# Substitutions at a nanobody interface with a DUF4180 protein

The starting design is a 115-residue nanobody (VHH) that sits against a largely helical face of a DUF4180 domain-containing protein from Chloroflexota. All structures and binding outcomes described here are computed, and none is measured.

Target: MNYTLISTGNRSFLACSPDGPDSRVQSERDALDLVAACGENGTENLLLPAGCLNEDFFRLSTGLAGAILLKFSNYHIRCALVLSSEQAHRGRFAELVLEANRRNRELHFFTRSAEAERWLIDEGG

Starting binder: QLQLVESGGGLVQAGGSMRLSCAASRNTDNALNGWHRQAPGKQRELVAKINNKGTKYYDSVKGRFTISRDNTKNTVYLQMNSLKVEDTAVYYCAALIYSQFEEYWGQGTQVTVSS

Predicted starting complex, target first:
Amino acid sequence: MNYTLISTGNRSFLACSPDGPDSRVQSERDALDLVAACGENGTENLLLPAGCLNEDFFRLSTGLAGAILLKFSNYHIRCALVLSSEQAHRGRFAELVLEANRRNRELHFFTRSAEAERWLIDEGG
Amino acid sequence: QLQLVESGGGLVQAGGSMRLSCAASRNTDNALNGWHRQAPGKQRELVAKINNKGTKYYDSVKGRFTISRDNTKNTVYLQMNSLKVEDTAVYYCAALIYSQFEEYWGQGTQVTVSS
Repeated sequence: MNYTLISTGNRSFLACSPDGPDSRVQSERDALDLVAACGENGTENLLLPAGCLNEDFFRLSTGLAGAILLKFSNYHIRCALVLSSEQAHRGRFAELVLEANRRNRELHFFTRSAEAERWLIDEGG
Repeated sequence: QLQLVESGGGLVQAGGSMRLSCAASRNTDNALNGWHRQAPGKQRELVAKINNKGTKYYDSVKGRFTISRDNTKNTVYLQMNSLKVEDTAVYYCAALIYSQFEEYWGQGTQVTVSS
């Protein structure tokens, strides 16, 4: 998985990009790797495209989404996830998307990268 | 292996001050050090962190708590001032070691703030 630090004014975020299927986030350990990468780059803001996530993330019964997102929450990682429209509306996962977007200040789902980037650099969230 | 041992907790009246210490068994300079707390019936939450890029504080502890690190003693401190009853919790120190991607925890120390 590749990381790029993007800075705009006094705000910054870590942008993730896939480096092949084997580089996807698929465990708590991988979530901690991202927390550490953010810390080393002096940011708490994370842009996470769906291509960086194992497909089990989108199946709530696996528990993977819960495990990953709890680690981000525990370390106050402000995470913007960029999904396809199909992923954002997928079954019970769509309920997670709607609840997070309504109430969570540190987690938001988007279907467009430009909106995610704007949210990450906006001090109001 | 990394071991973390907290000390300095106890009973304090509201408005008072307390200093917590977290002694590490080895150097944690290349780590994210943090203080977390868990109040009764609540989830554990990070309230202050420190690494080579600086410090950050969360919740209502901003302006009241100060995290610091003495690398010559392998010790991280949390200075808590103007304590409130809602600061009552078990406080845990933690280290996320960047090179190993490993998270280590102390056993916790109770802080009780009485009105």

Numbering is sequential along each chain, not by an antibody scheme. The binder's CDR3 covers the helices: L96 rests on target V35 and A36, Y98 on target A36, G39 and E40, and E103 pairs with target K71. In CDR2, binder K49, K56 and Y58 gather around the target loop residue E44. Binder L32 in CDR1 and L46 in the framework both meet target Y75.

## L96M

For L96M, predicted binding to the target is lower than for the starting design. The binder's leucine covers the nonpolar patch of target V35 and A36, whereas the methionine variant has no reliable pose. A flexible, unbranched chain may fit this patch less snugly.

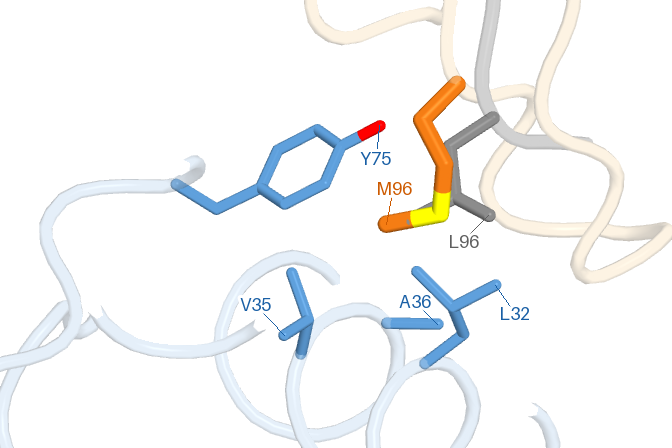
L96M is shown beside target L32, V35, A36 and Y75, with the old side chain gray, the new one orange and target residues blue. These views use one predicted model apiece and draw its polar contacts as dashes; a bond that most other predictions lack is treated as absent in the text.

## N51W

The modelled interface after N51W is plausibly less stable. Binder N51, in CDR2, forms a hydrogen bond with the backbone of target G39. The variant cannot be placed with confidence, but the much larger tryptophan probably struggles to approach the target's main chain in the same way.

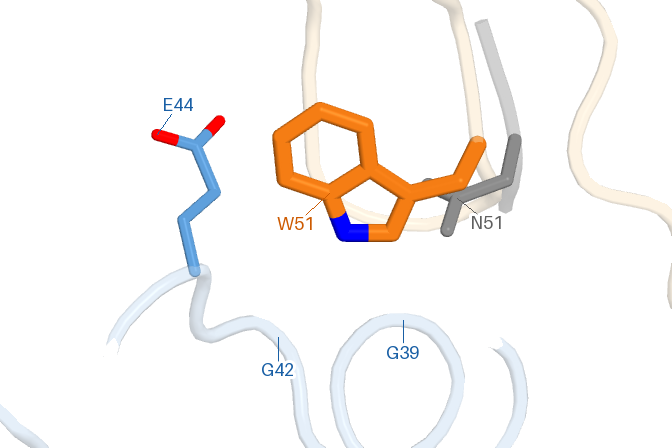
N51W is shown with target G39, G42 and E44.

## K53P

In a word, the prediction for K53P is worse. Binder K53, also in CDR2, lies against target G42, and the variant's position is uncertain. Proline restricts the backbone and removes an amide hydrogen, so it may distort the loop.

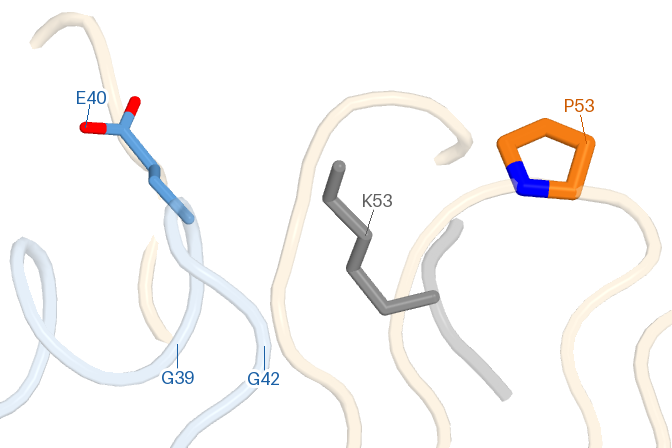
The K53P variant is overlaid on the earlier design's pose, near target G39, E40 and G42.

## Y98L

With Y98L in place, the binder is predicted to bind the target less well. The tyrosine spans target A36, G39 and E40 along a helix. No dependable pose emerges for leucine, which is shorter and may cover less of that surface.

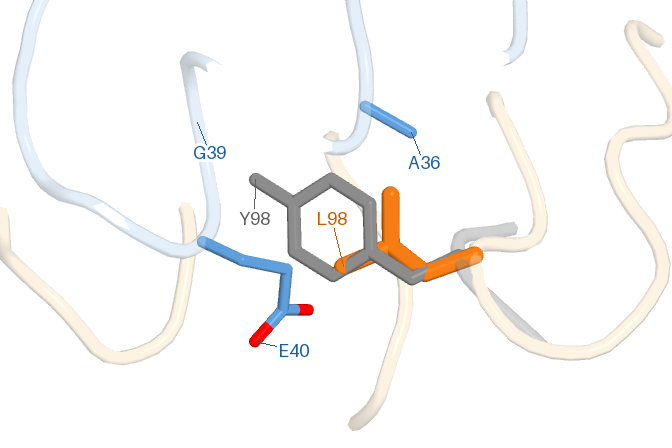
Y98L appears beside target A36, G39 and E40.

## L32M/L96V

For L32M/L96V, computed binding is lower. In the running best, binder L32 touches target Y75 and binder L96 touches target V35 and A36; the variant's contacts are unresolved. Valine shortens the reach and methionine adds flexibility, but the loss cannot be assigned to either substitution alone.

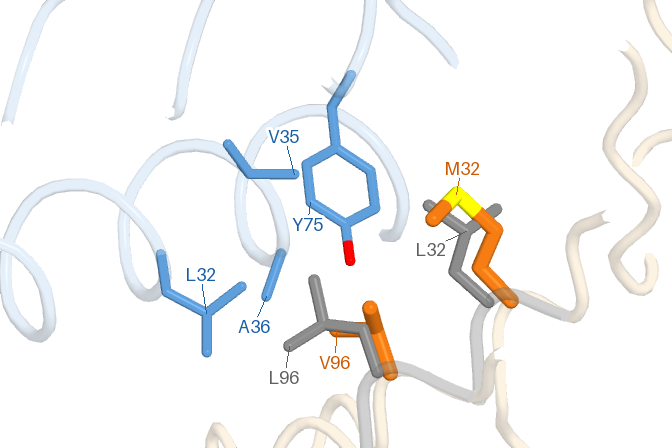
Binder substitutions L32M/L96V are shown with target L32, V35, A36 and Y75.

## K53L

After K53L, the interface is expected to be less stable. The lysine next to target G42 becomes a branched hydrocarbon, and the variant adopts no convincing pose. Leucine may be a poor partner for the polar backbone groups where the target helix gives way to a loop.

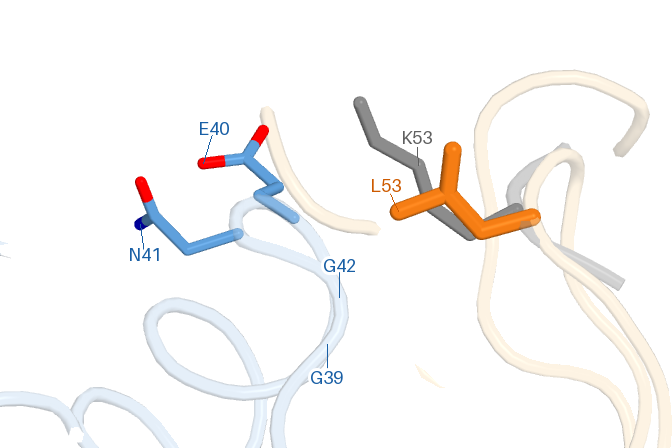
K53L is drawn alongside target G39, E40, N41 and G42.

## K53R

The predicted effect of K53R is roughly neutral. In place of lysine's contact with target G42, arginine lies against target E40 and N41 and hydrogen-bonds to the E40 backbone. Elsewhere, binder K49 loses its packing against target E44, and binder F101 loses contacts with target R29 and A36. The gains and losses may cancel, and the starting design remains the running best.

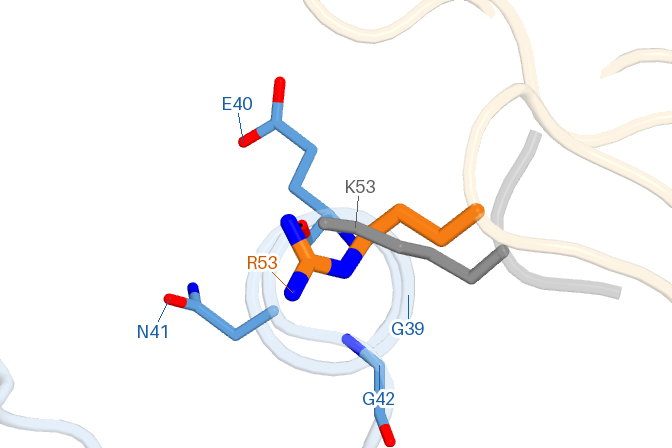
K53R is shown with target G39, E40, N41 and G42.

## K53H/F101R

With K53H/F101R in place, the binder is predicted to bind far better. Binder H53 retains the contact with target G42 and adds target N41. In CDR3, binder R101 keeps the backbone hydrogen bond to target R29 and the packing against target D33 and A36, while gaining a salt bridge with target E40.

Arginine plausibly suits this acidic helix because its long stem can pack while its tip pairs with a carboxylate. This variant does not separate the contributions of the two substitutions, and both are carried forward in the new running best.

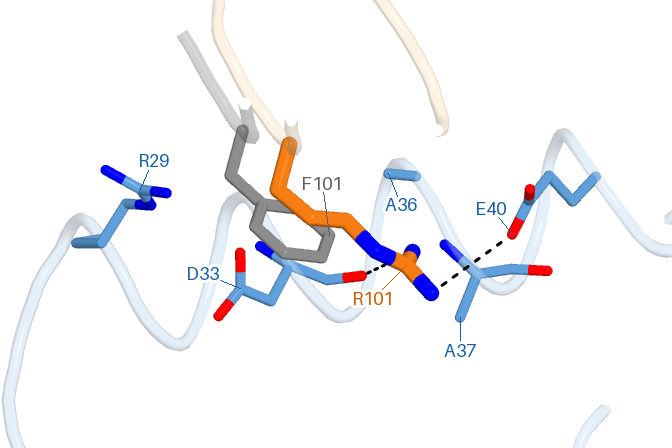
F101R is shown among target R29, D33, A36, A37 and E40.

## K56L

For K56L, predicted binding is lower than for the running best. Leucine still touches target E44 but cannot form lysine's salt bridge, and binder Y58 also loses its hold on that glutamate. A new hydrogen bond from binder K49 to the backbone of target Y75 apparently does not compensate. The result suggests that the charge at position 56 matters.

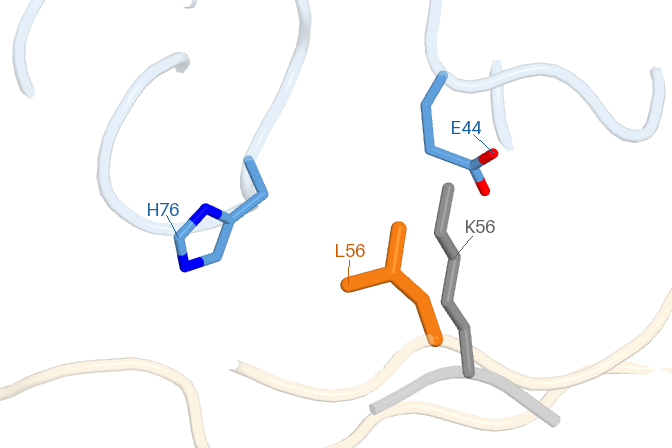
K56L appears beside target E44 and H76.

## Y98N

The computed interface after Y98N is plausibly less stable. Asparagine still meets target A36 and E40 and hydrogen-bonds to the latter, but it no longer reaches target G39. Binder R101 also loses its packing against target A36 and its salt bridge with target E40. The added hydrogen bond seems a poor exchange for these contacts.

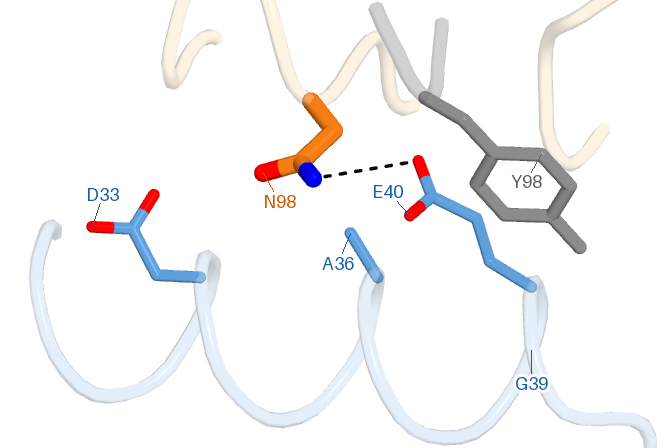
Y98N is drawn with target D33, A36, G39 and E40.

## H53Q

Put briefly, the prediction for H53Q is worse. Glutamine keeps the contact with target G42 but gives up target N41. Further away, binder H36 leaves target Y75 and binder L46 loses its backbone hydrogen bond to target H76. Because binder R101 is retained, the comparison suggests that histidine has value of its own, perhaps through its fit at the helix end.

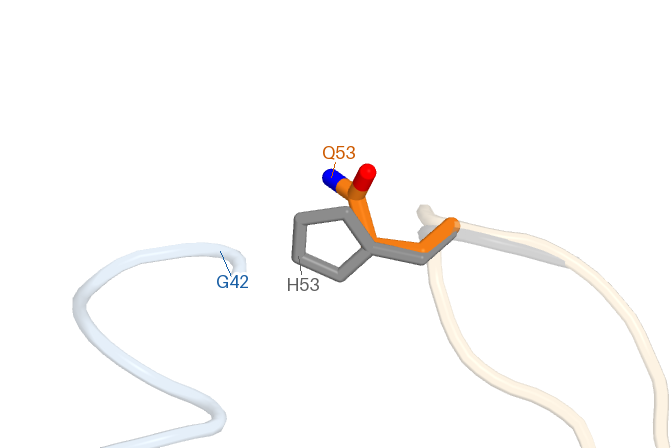
H53Q is shown near target G42, with the old binder overlaid on the new pose.

## Y98H

With Y98H in place, the binder is expected to bind more weakly. Histidine hydrogen-bonds to target D33 and E40 and touches target A36 and A37, but leaves target G39. Binder R101 moves off target D33, A36 and E40 toward target R29 and a salt bridge with target D30. As with asparagine, a new polar partner for the acidic helix may compete with the arginine while covering the surface less suitably than tyrosine.

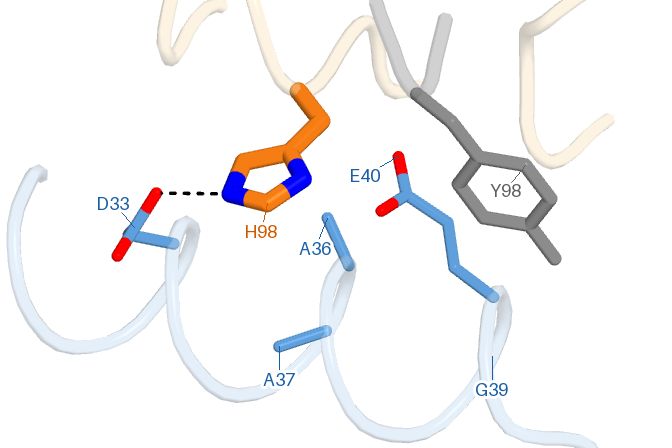
Y98H is shown among target D33, A36, A37, G39 and E40.

## Q100T

For Q100T, predicted binding is higher, and the substitution joins the running best. Binder Q100, in CDR3, only grazes target R29 in the preceding design, whereas T100 makes a backbone hydrogen bond to it. Such a bond does not require threonine, so the contacts explain the gain only in part. The branched side chain may favor a suitable loop shape.

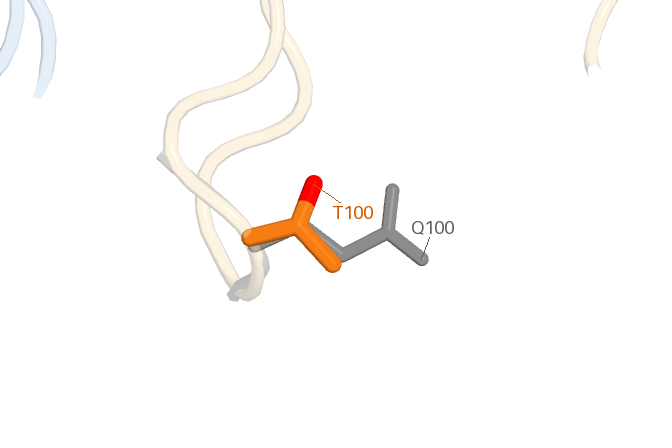
Q100T is shown with no target residue near enough to be drawn.

## Y58G

After Y58G, the modelled interface is plausibly less stable. The tyrosine hydrogen-bonds to target E44 and lies against target E44 and H76, while glycine makes no lasting contact. Binder K56 also loses its salt bridge with target E44, suggesting that the ring helps organize its neighbors around the glutamate.

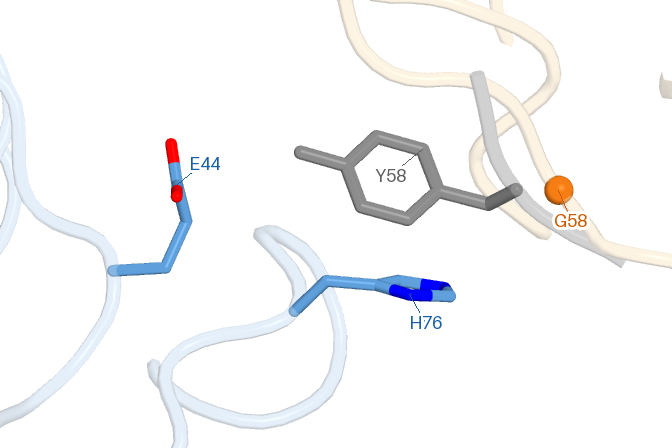
Y58G appears beside target E44 and H76.

## H53L

In short, the prediction for H53L is far worse. In the running best, histidine hydrogen-bonds to the backbone of target E40 and touches target N41 and G42. Leucine's side chain cannot make that bond and lies along target G42, T43 and E44 instead. Binder N51 also switches from the backbone of target G39 to target E44. Together with K53L, this suggests that a nonpolar chain here fails to hold CDR2 at the helix end.

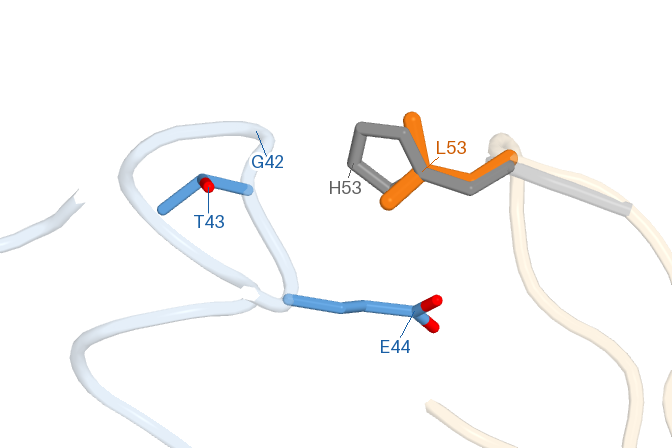
H53L is shown with target G42, T43 and E44, with the old binder overlaid on the new pose.

## L96F

With L96F in place, the binder is predicted to bind better, and the variant becomes the running best. Leucine at this stage touches target L32, V35 and A36; phenylalanine keeps these and extends to target Y75. Binder H36 and L46 lose contact with that tyrosine, and binder R101 comes close to the like-charged target R29. Given the result with methionine, the benefit probably reflects a broad, rigid ring filling the patch more than hydrophobicity alone.

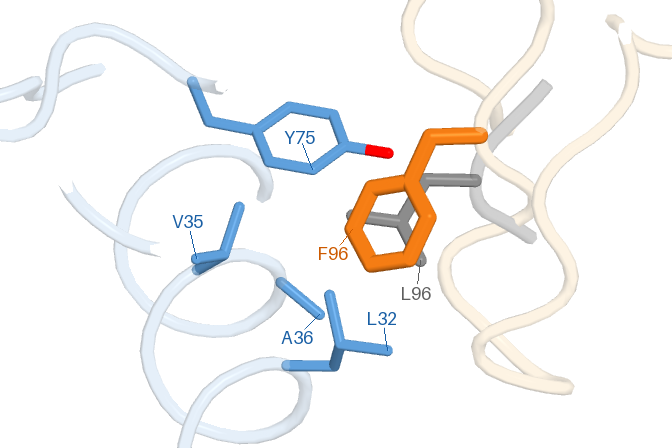
L96F is drawn with target L32, V35, A36 and Y75.

## K56L/T100W

For K56L/T100W, computed binding is far lower. Binder L56 again forfeits the salt bridge with target E44, and binder Y58 loses its hydrogen bond to the same residue. Binder W100 makes a backbone hydrogen bond to target R29, which T100 only brushes in the running best. K56L alone is unfavorable in an earlier design and probably contributes here, but the effect of tryptophan is not isolated.

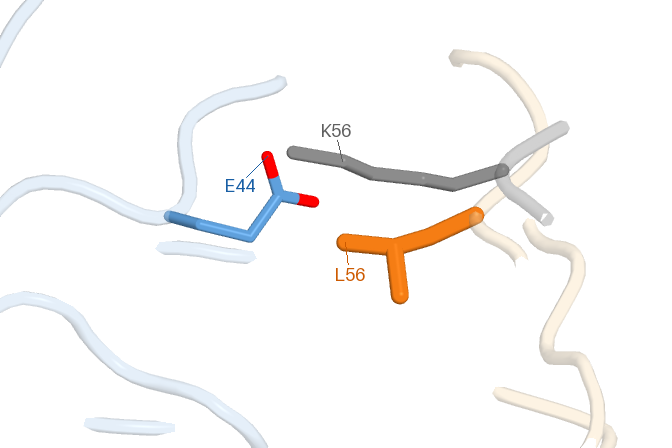
K56L is shown next to target E44.

## K53H/L96F/Q100T/F101R

The best design overall carries K53H/L96F/Q100T/F101R. Its interface is modelled with confidence, and its predicted binding is far better than that of the starting design.

Final binder: QLQLVESGGGLVQAGGSMRLSCAASRNTDNALNGWHRQAPGKQRELVAKINNHGTKYYDSVKGRFTISRDNTKNTVYLQMNSLKVEDTAVYYCAAFIYSTREEYWGQGTQVTVSS

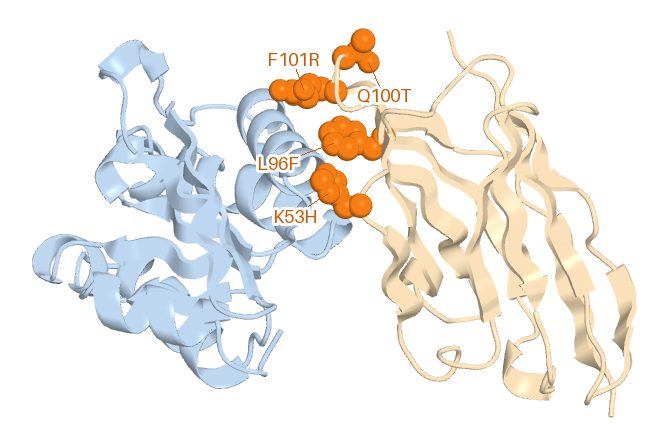
The whole final complex is shown with the target pale blue, the binder pale orange and the side chains that differ from the start as orange spheres.

On the helical face, the predictions favor aromatic side chains: binder F96 over target L32, V35, A36 and Y75, and binder Y98 along target A36, G39 and E40. Threonine is preferred to glutamine at binder position 100, despite little direct contact. Binder R101 appears to suit the acidic helix, pairing with target D33 in the final design, although F101R is never tested alone. Binder E103, never varied, links to target K71 and Y75.

At the helix end and adjoining loop, the predictions favor polar partners. Binder N51 and H53 hydrogen-bond to the target backbone, while binder K49, K56 and Y58 surround target E44 with positive charge and a hydroxyl group. The binder substitutions to avoid, on these predictions, are tryptophan at 51; leucine, proline or glutamine at 53; leucine at 56; glycine at 58; methionine at 96; and smaller replacements for Y98, even those that add hydrogen bonds.